# Binding a basic, strand-rich surface of DNA ligase D

A surface that mixes arginines and lysines with exposed hydrophobic side chains poses a chemical problem: a binder must cover the nonpolar patches while leaving the nearby charges either paired or in water. The site considered here is such a surface, formed by strands and loops of a DNA ligase D 3'-phosphoesterase domain-containing protein from Kibdelosporangium.

Target sequence: MVHSCLVNRPAFVLHDHRKPRPHFDLRLEENGVLRSWAVPRGLPQKPGENRLAVEVPDHALDHLTYEDADKSIADIGWWEEHDRNARRMLFTLHGRQDSVRYALIRTSSDWLLRRTKEQG

The binder is a 90-residue miniprotein that meets this site mainly through helices 1 and 3.

Starting sequence: DEDEFVRLLYDRILAIVEAFQSGGVYDKNIIQAYLYKKLYPFFLRWRKEQGLPPPTEEEDKEFYAQVDDLLDIAMEREWYKRNGPGALMQ

All structures and binding effects described here are computed, and none has been measured. Each trial alters the working design, meaning the best design so far, and is compared with it.

## The two contact helices

Trial 1 makes R77Y in helix 3. The arginine lies against target L52, hydrogen-bonds to target S109 and forms a salt bridge with target D110. Predicted affinity is about unchanged. The tyrosine still touches target L52 and S109, but the polar bonds disappear, as does the salt bridge from binder E76 to target R41. These bonds appear dispensable when a ring covers similar ground. The working design keeps R77.

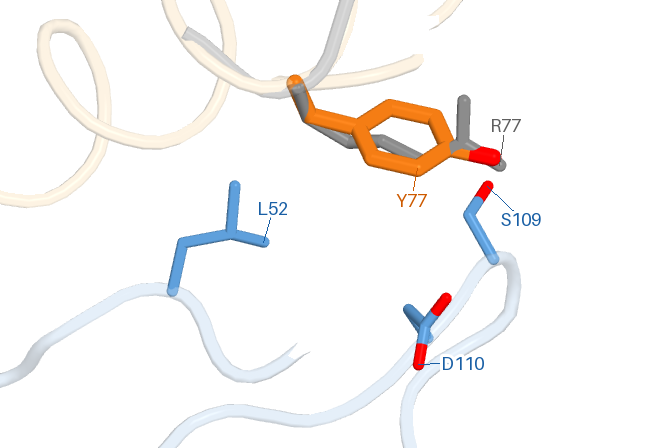
R77Y beside target L52, S109 and D110, with the old side chain in gray, the new one in orange and target residues in blue. These views use one predicted model apiece and draw its polar contacts as dashes; only those that persist from model to model count as bonds in the text.

Trial 2 repeats R77Y and adds F43Y, at a helix 2 position with no stable target contact. Computed binding again holds level. Binder Y43 stays off the interface and Y77 rests on target L52 and S109, so the added hydroxyl at position 43 probably has nothing on the target to engage. Neither substitution is kept.

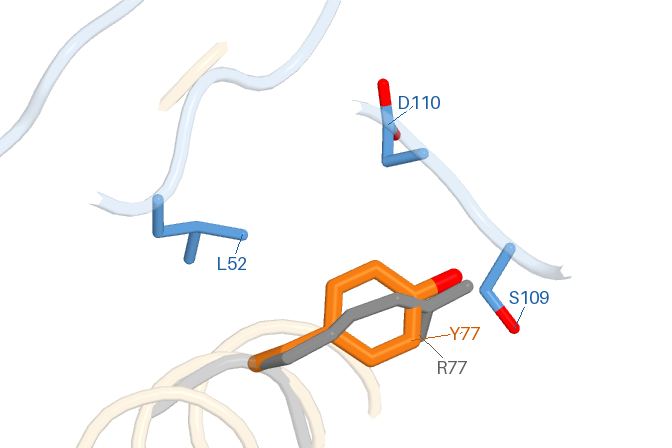
R77Y in trial 2, with target L52, S109 and D110.

Trial 3 combines D3R and D11F in helix 1. Binder D3 forms salt bridges with target R88 and R114 and touches target I105, while binder D11 hydrogen-bonds to the backbone and side chain of target S108. Predicted affinity falls sharply, and the pair is discarded. The new arginine puts positive charge beside target R88, and the phenylalanine touches target S108 without hydrogen bonding. Repulsion and lost polar bonds are both plausible causes.

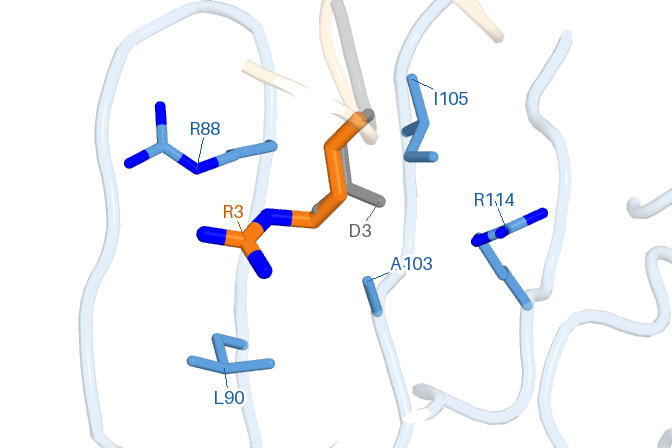
D3R among target R88, L90, A103, I105 and R114.

Trial 4 makes I73T, where the isoleucine sits against target N50, R51, L52 and L112. The modelled interaction is about as strong as before, and I73 stays. Threonine keeps the contact with target L52 and hydrogen-bonds to the backbone of target N50, as binder D69 now does too. The polar bonds may offset the lost nonpolar contact.

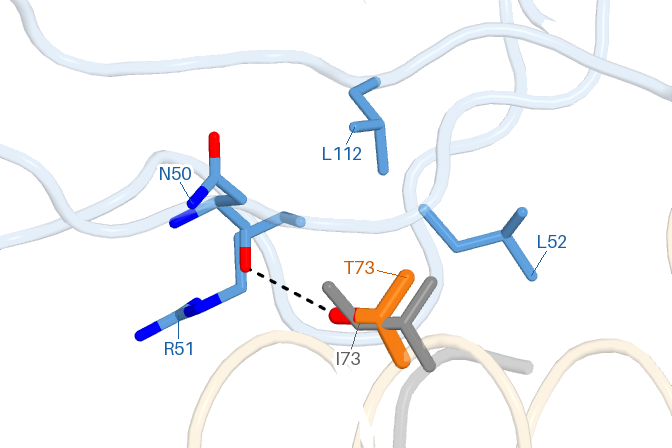
I73T with target N50, R51, L52 and L112.

Trial 5 pairs D11N, at the residue bonded to target S108, with W79Y, whose tryptophan leans on target R21. The pair is expected neither to help nor to hurt, and is not adopted. Asparagine preserves the hydrogen bonds and also touches target T107, while the tyrosine finds no lasting partner. Neither the charge at binder position 11 nor the tryptophan's contact seems essential.

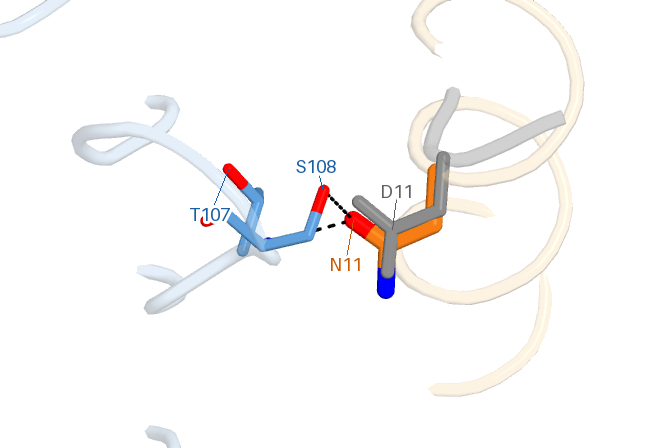
D11N next to target T107 and S108.

Trial 6 makes D11G, removing the side chain that bonds to target S108. This variant is predicted to bind worse, so D11 remains. Glycine makes no stable contact. Read alongside the asparagine result, this suggests that the hydrogen bonds matter, although glycine may also destabilize the helix.

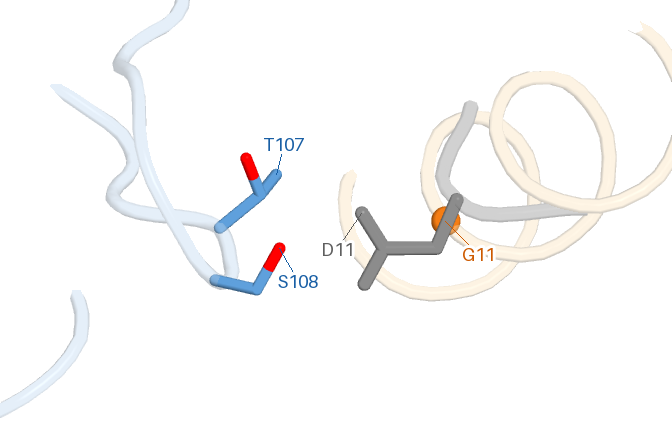
D11G next to target T107 and S108.

## The start of helix 1 and the C-terminal loop

Trial 7 combines V6Y and R7D. Binder V6 only grazes target N50, L112 and R114, and binder R7 lies along target I105 and R87 despite the latter's like charge. Computed binding goes down steeply, and both substitutions are dropped. The aspartate touches target I105 but forms no salt bridge with R87, and the tyrosine merely brushes target R114. Binder E2 also loses its salt bridges, though binder E62 gains one to target K117. Added bulk at position 6 or lost reach at position 7 could be responsible.

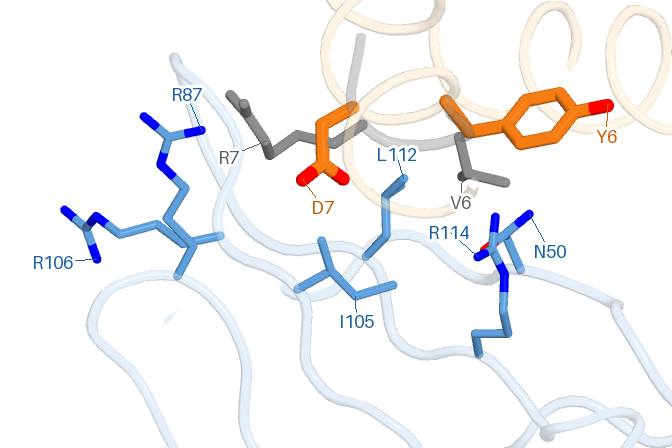
V6Y and R7D with target N50, R87, I105, R106, L112 and R114.

Trial 8, E2D, shortens a side chain that forms salt bridges with target R114 and K117. Predicted affinity hardly moves, and E2 is retained. The aspartate pairs only with target K117, while binder V6 gains contact with target R114. The exact pairing at this end of the helix seems to matter little.

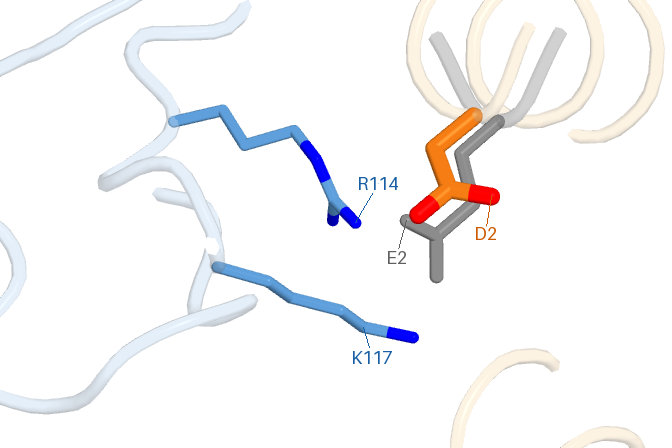
E2D with target R114 and K117.

Trial 9 makes M89Q in the binder's C-terminal loop, where methionine has only glancing contact with target K19, P20 and H23. There is no clear change in computed binding. Glutamine settles against target V56, and binder L88 meets target P40, suggesting a loop with several comparable resting places. The substitution is not carried forward.

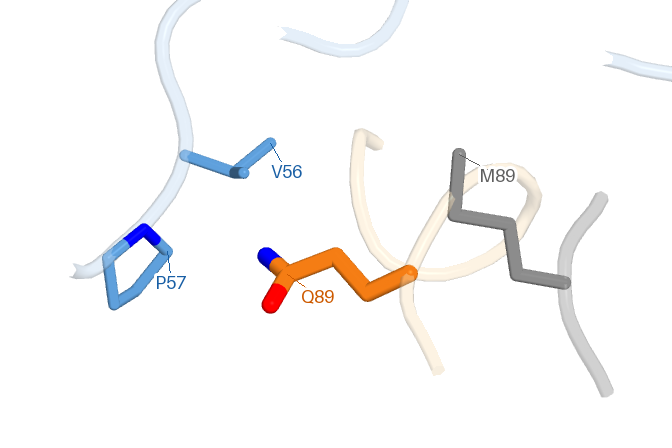
M89Q near target V56 and P57, with the old binder superimposed on the new pose.

Trial 10 makes D3Y, replacing the aspartate that touches target I105 and pairs with target R88 and R114. Predicted affinity rises, and Y3 enters the working design. Tyrosine spreads over target R88, L90, A103, I105, R114 and T116. Reaching the nonpolar L90 and A103 probably outweighs the lost salt bridges, which include the one from binder E2 to target K117.

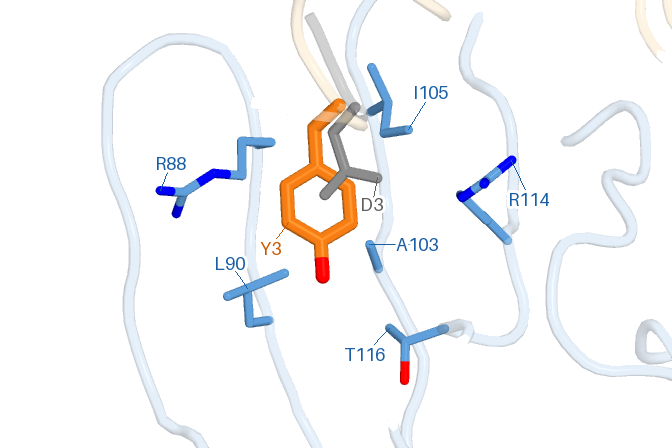
D3Y among target R88, L90, A103, I105, R114 and T116.

Trial 11 combines R7Q and Y10V. Binder R7 contacts target R87 and I105, and binder Y10 covers target T107 and L112. The modelled interaction gets much weaker, so the pair is rejected. Both new residues keep those partners, and glutamine even adds a hydrogen bond to the backbone of target R106, so the contacts do not explain the loss. Valine's smaller surface or the removal of arginine may contribute.

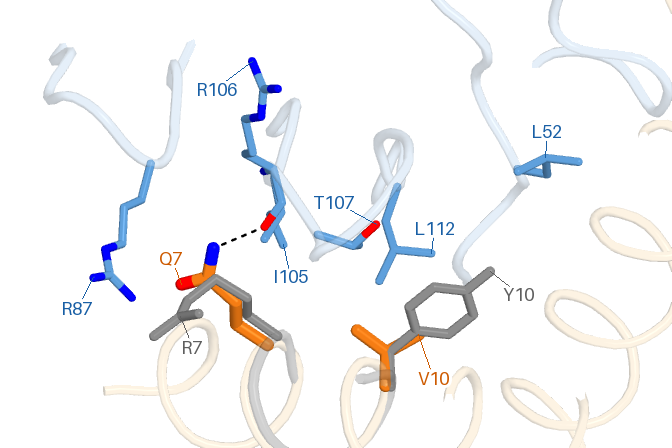
R7Q and Y10V with target L52, R87, I105, R106, T107 and L112.

## Helix 3 against the strand carrying target N50

Trial 12 joins D69G to I73T. In the working design, D69 hydrogen-bonds to the backbone and side chain of target N50, and I73 contacts target N50, R51, L52 and L112. The variant is predicted to bind about equally well and is set aside. Glycine gives up the bonds, but threonine again bonds to the backbone of target N50 and touches L52, which may compensate.

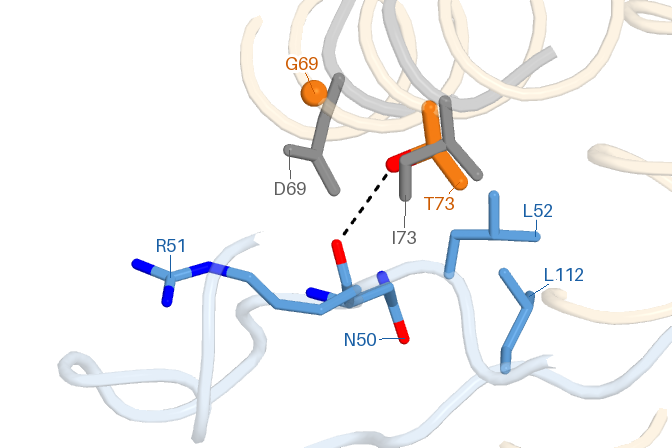
D69G and I73T with target N50, R51, L52 and L112.

Trial 13 changes the same residues, with the same initial contacts, through D69N and I73V. Computed binding goes up, and both substitutions join the working design. Asparagine keeps the hydrogen bonds to target N50 and also nestles against it, while valine rests on target R51 and L52. Along the helix, binder E62 pairs with target K117, binder Q66 bonds to target R114 and binder L70 reaches target L112, although binder E76 loses its salt bridge to target R41. Removing a charge near target E49 and trimming position 73 may let the helix seat better, but neither substitution can be credited alone.

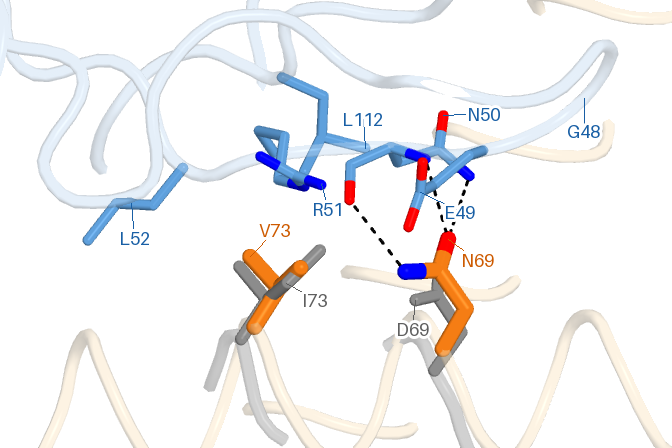
D69N and I73V with target G48, E49, N50, R51, L52 and L112.

## The terminal loops and neighbouring helices

Trial 14 makes Q90E at the binder's last residue, which touches target P20. Predicted affinity stays level, and Q90 is kept. Glutamate lies against target H17 without forming a salt bridge, so its charge probably adds little.

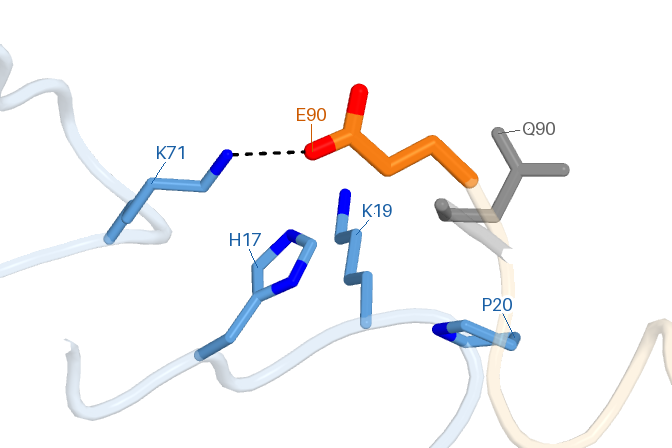
Q90E with target H17, K19, P20 and K71.

Trial 15 combines G86V and Q90Y. Both original residues touch target P20, the glycine only faintly. The modelled interaction is essentially the same, and neither substitution is adopted. Valine contacts target H23 and P40 and bonds to that histidine through its own backbone, while tyrosine only skims target P57. Gains and losses in this loop may cancel, or simply count for little.

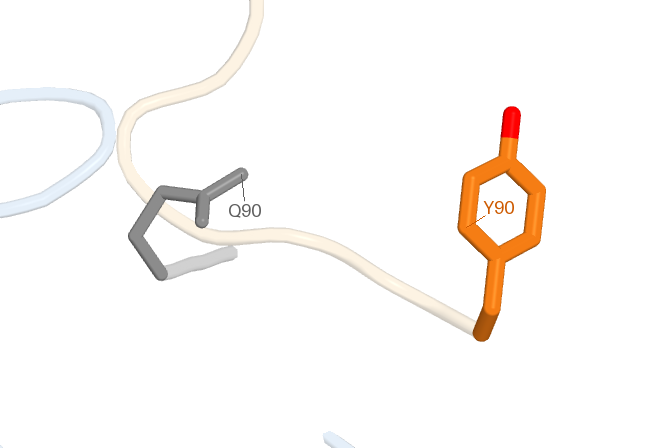
Q90Y, with the old binder superimposed on the new pose and no target residue near enough to draw.

Trial 16 pairs L70W with R77L. Binder L70 sits against target N50 and L112, and binder R77 engages target L52, S109 and D110. The pair is expected to hurt greatly and is discarded. Tryptophan keeps the same partners, but the new leucine retains only target L52. Binder Q66 loses its bond to target R114, and binder N69 its bond to the side chain of target N50. The bulky ring may displace helix 3. Losing target S109, which the tolerated tyrosine at position 77 still touched, could also matter.

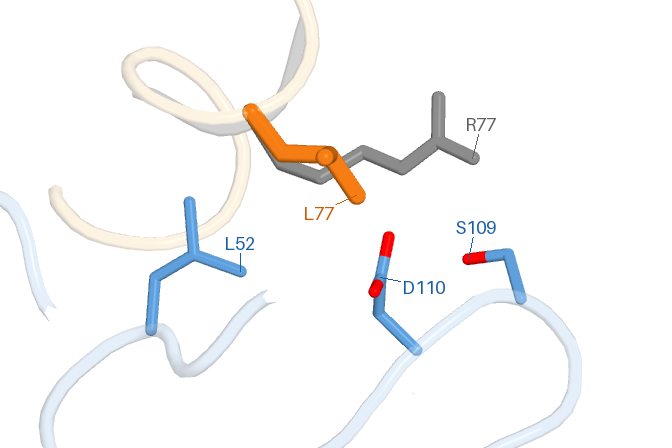
R77L beside target L52, S109 and D110.

Trial 17 makes D1N and M89F. Binder D1 scarcely reaches target R88, and binder M89 now lies on target V56 and P57. Computed binding shows no real shift, so neither is kept. Asparagine has no stable contact and phenylalanine moves to target V54, apparently trading one nonpolar contact for a comparable one.

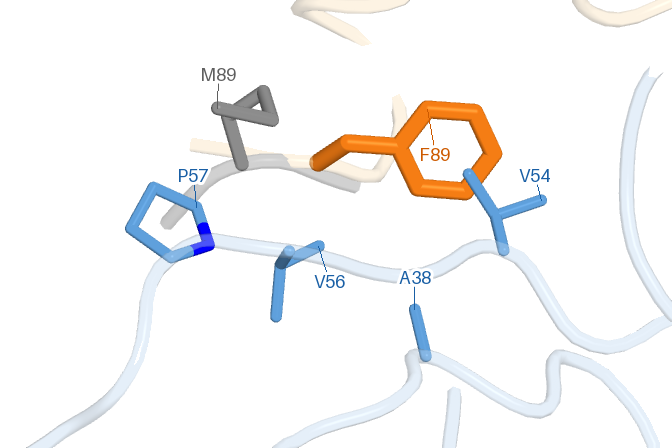
M89F with target A38, V54, V56 and P57.

Trial 18 makes Y3E, replacing the ring that covers target R88, L90, A103, I105, R114 and T116. Predicted affinity is about the same, and Y3 stays. Glutamate still lies across target R88, L90, A103 and I105. An aromatic ring thus seems unnecessary: what tyrosine and glutamate share, and aspartate lacks, is contact with target L90 and A103.

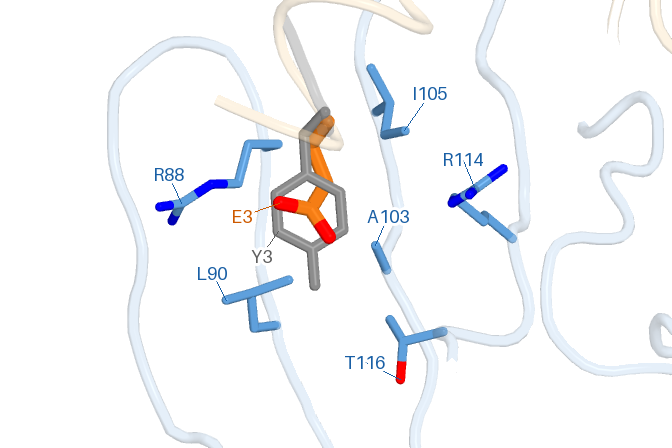
Y3E among target R88, L90, A103, I105, R114 and T116.

## The whole interface

The best design overall carries D3Y, D69N and I73V. It is predicted to bind better than the starting design, and its interface is modelled with confidence.

Final sequence: DEYEFVRLLYDRILAIVEAFQSGGVYDKNIIQAYLYKKLYPFFLRWRKEQGLPPPTEEEDKEFYAQVDNLLDVAMEREWYKRNGPGALMQ

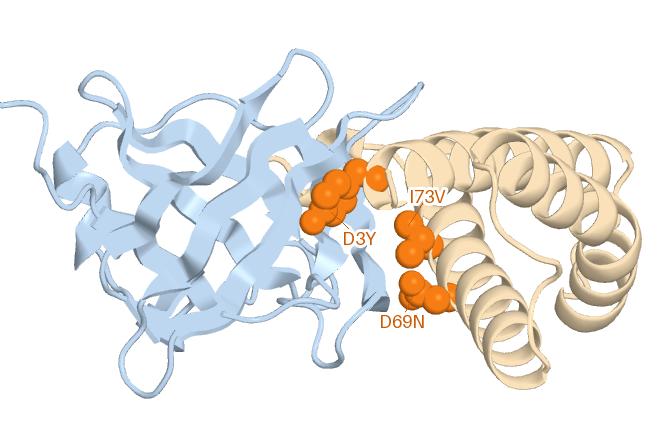
The final complex, with the target in pale blue, the binder in pale orange and the side chains from D3Y, D69N and I73V as orange spheres.

On helix 1, the predictions favor a side chain at position 3 that reaches target L90 and A103, such as tyrosine or glutamate, and a hydrogen-bonding aspartate or asparagine at position 11 for target S108. They also support keeping binder V6, R7 and Y10, although these are altered only in pairs.

On helix 3, they favor N69 together with V73 against target N50 to L52, with leucine retained at position 70. Position 77 accepts arginine or tyrosine, both of which span target L52 and S109. The binder's terminal residues tolerate the substitutions tried, with no predicted gain.

The predictions argue against glycine at position 11. On the less certain evidence of paired substitutions, they also disfavor positive charge at position 3, large aromatic rings at positions 6, 11 and 70, and shorter side chains at positions 7, 10 and 77. On this basic surface, modelled binding seems to depend more on reach, fit and well-placed hydrogen bonds than on adding negative charge.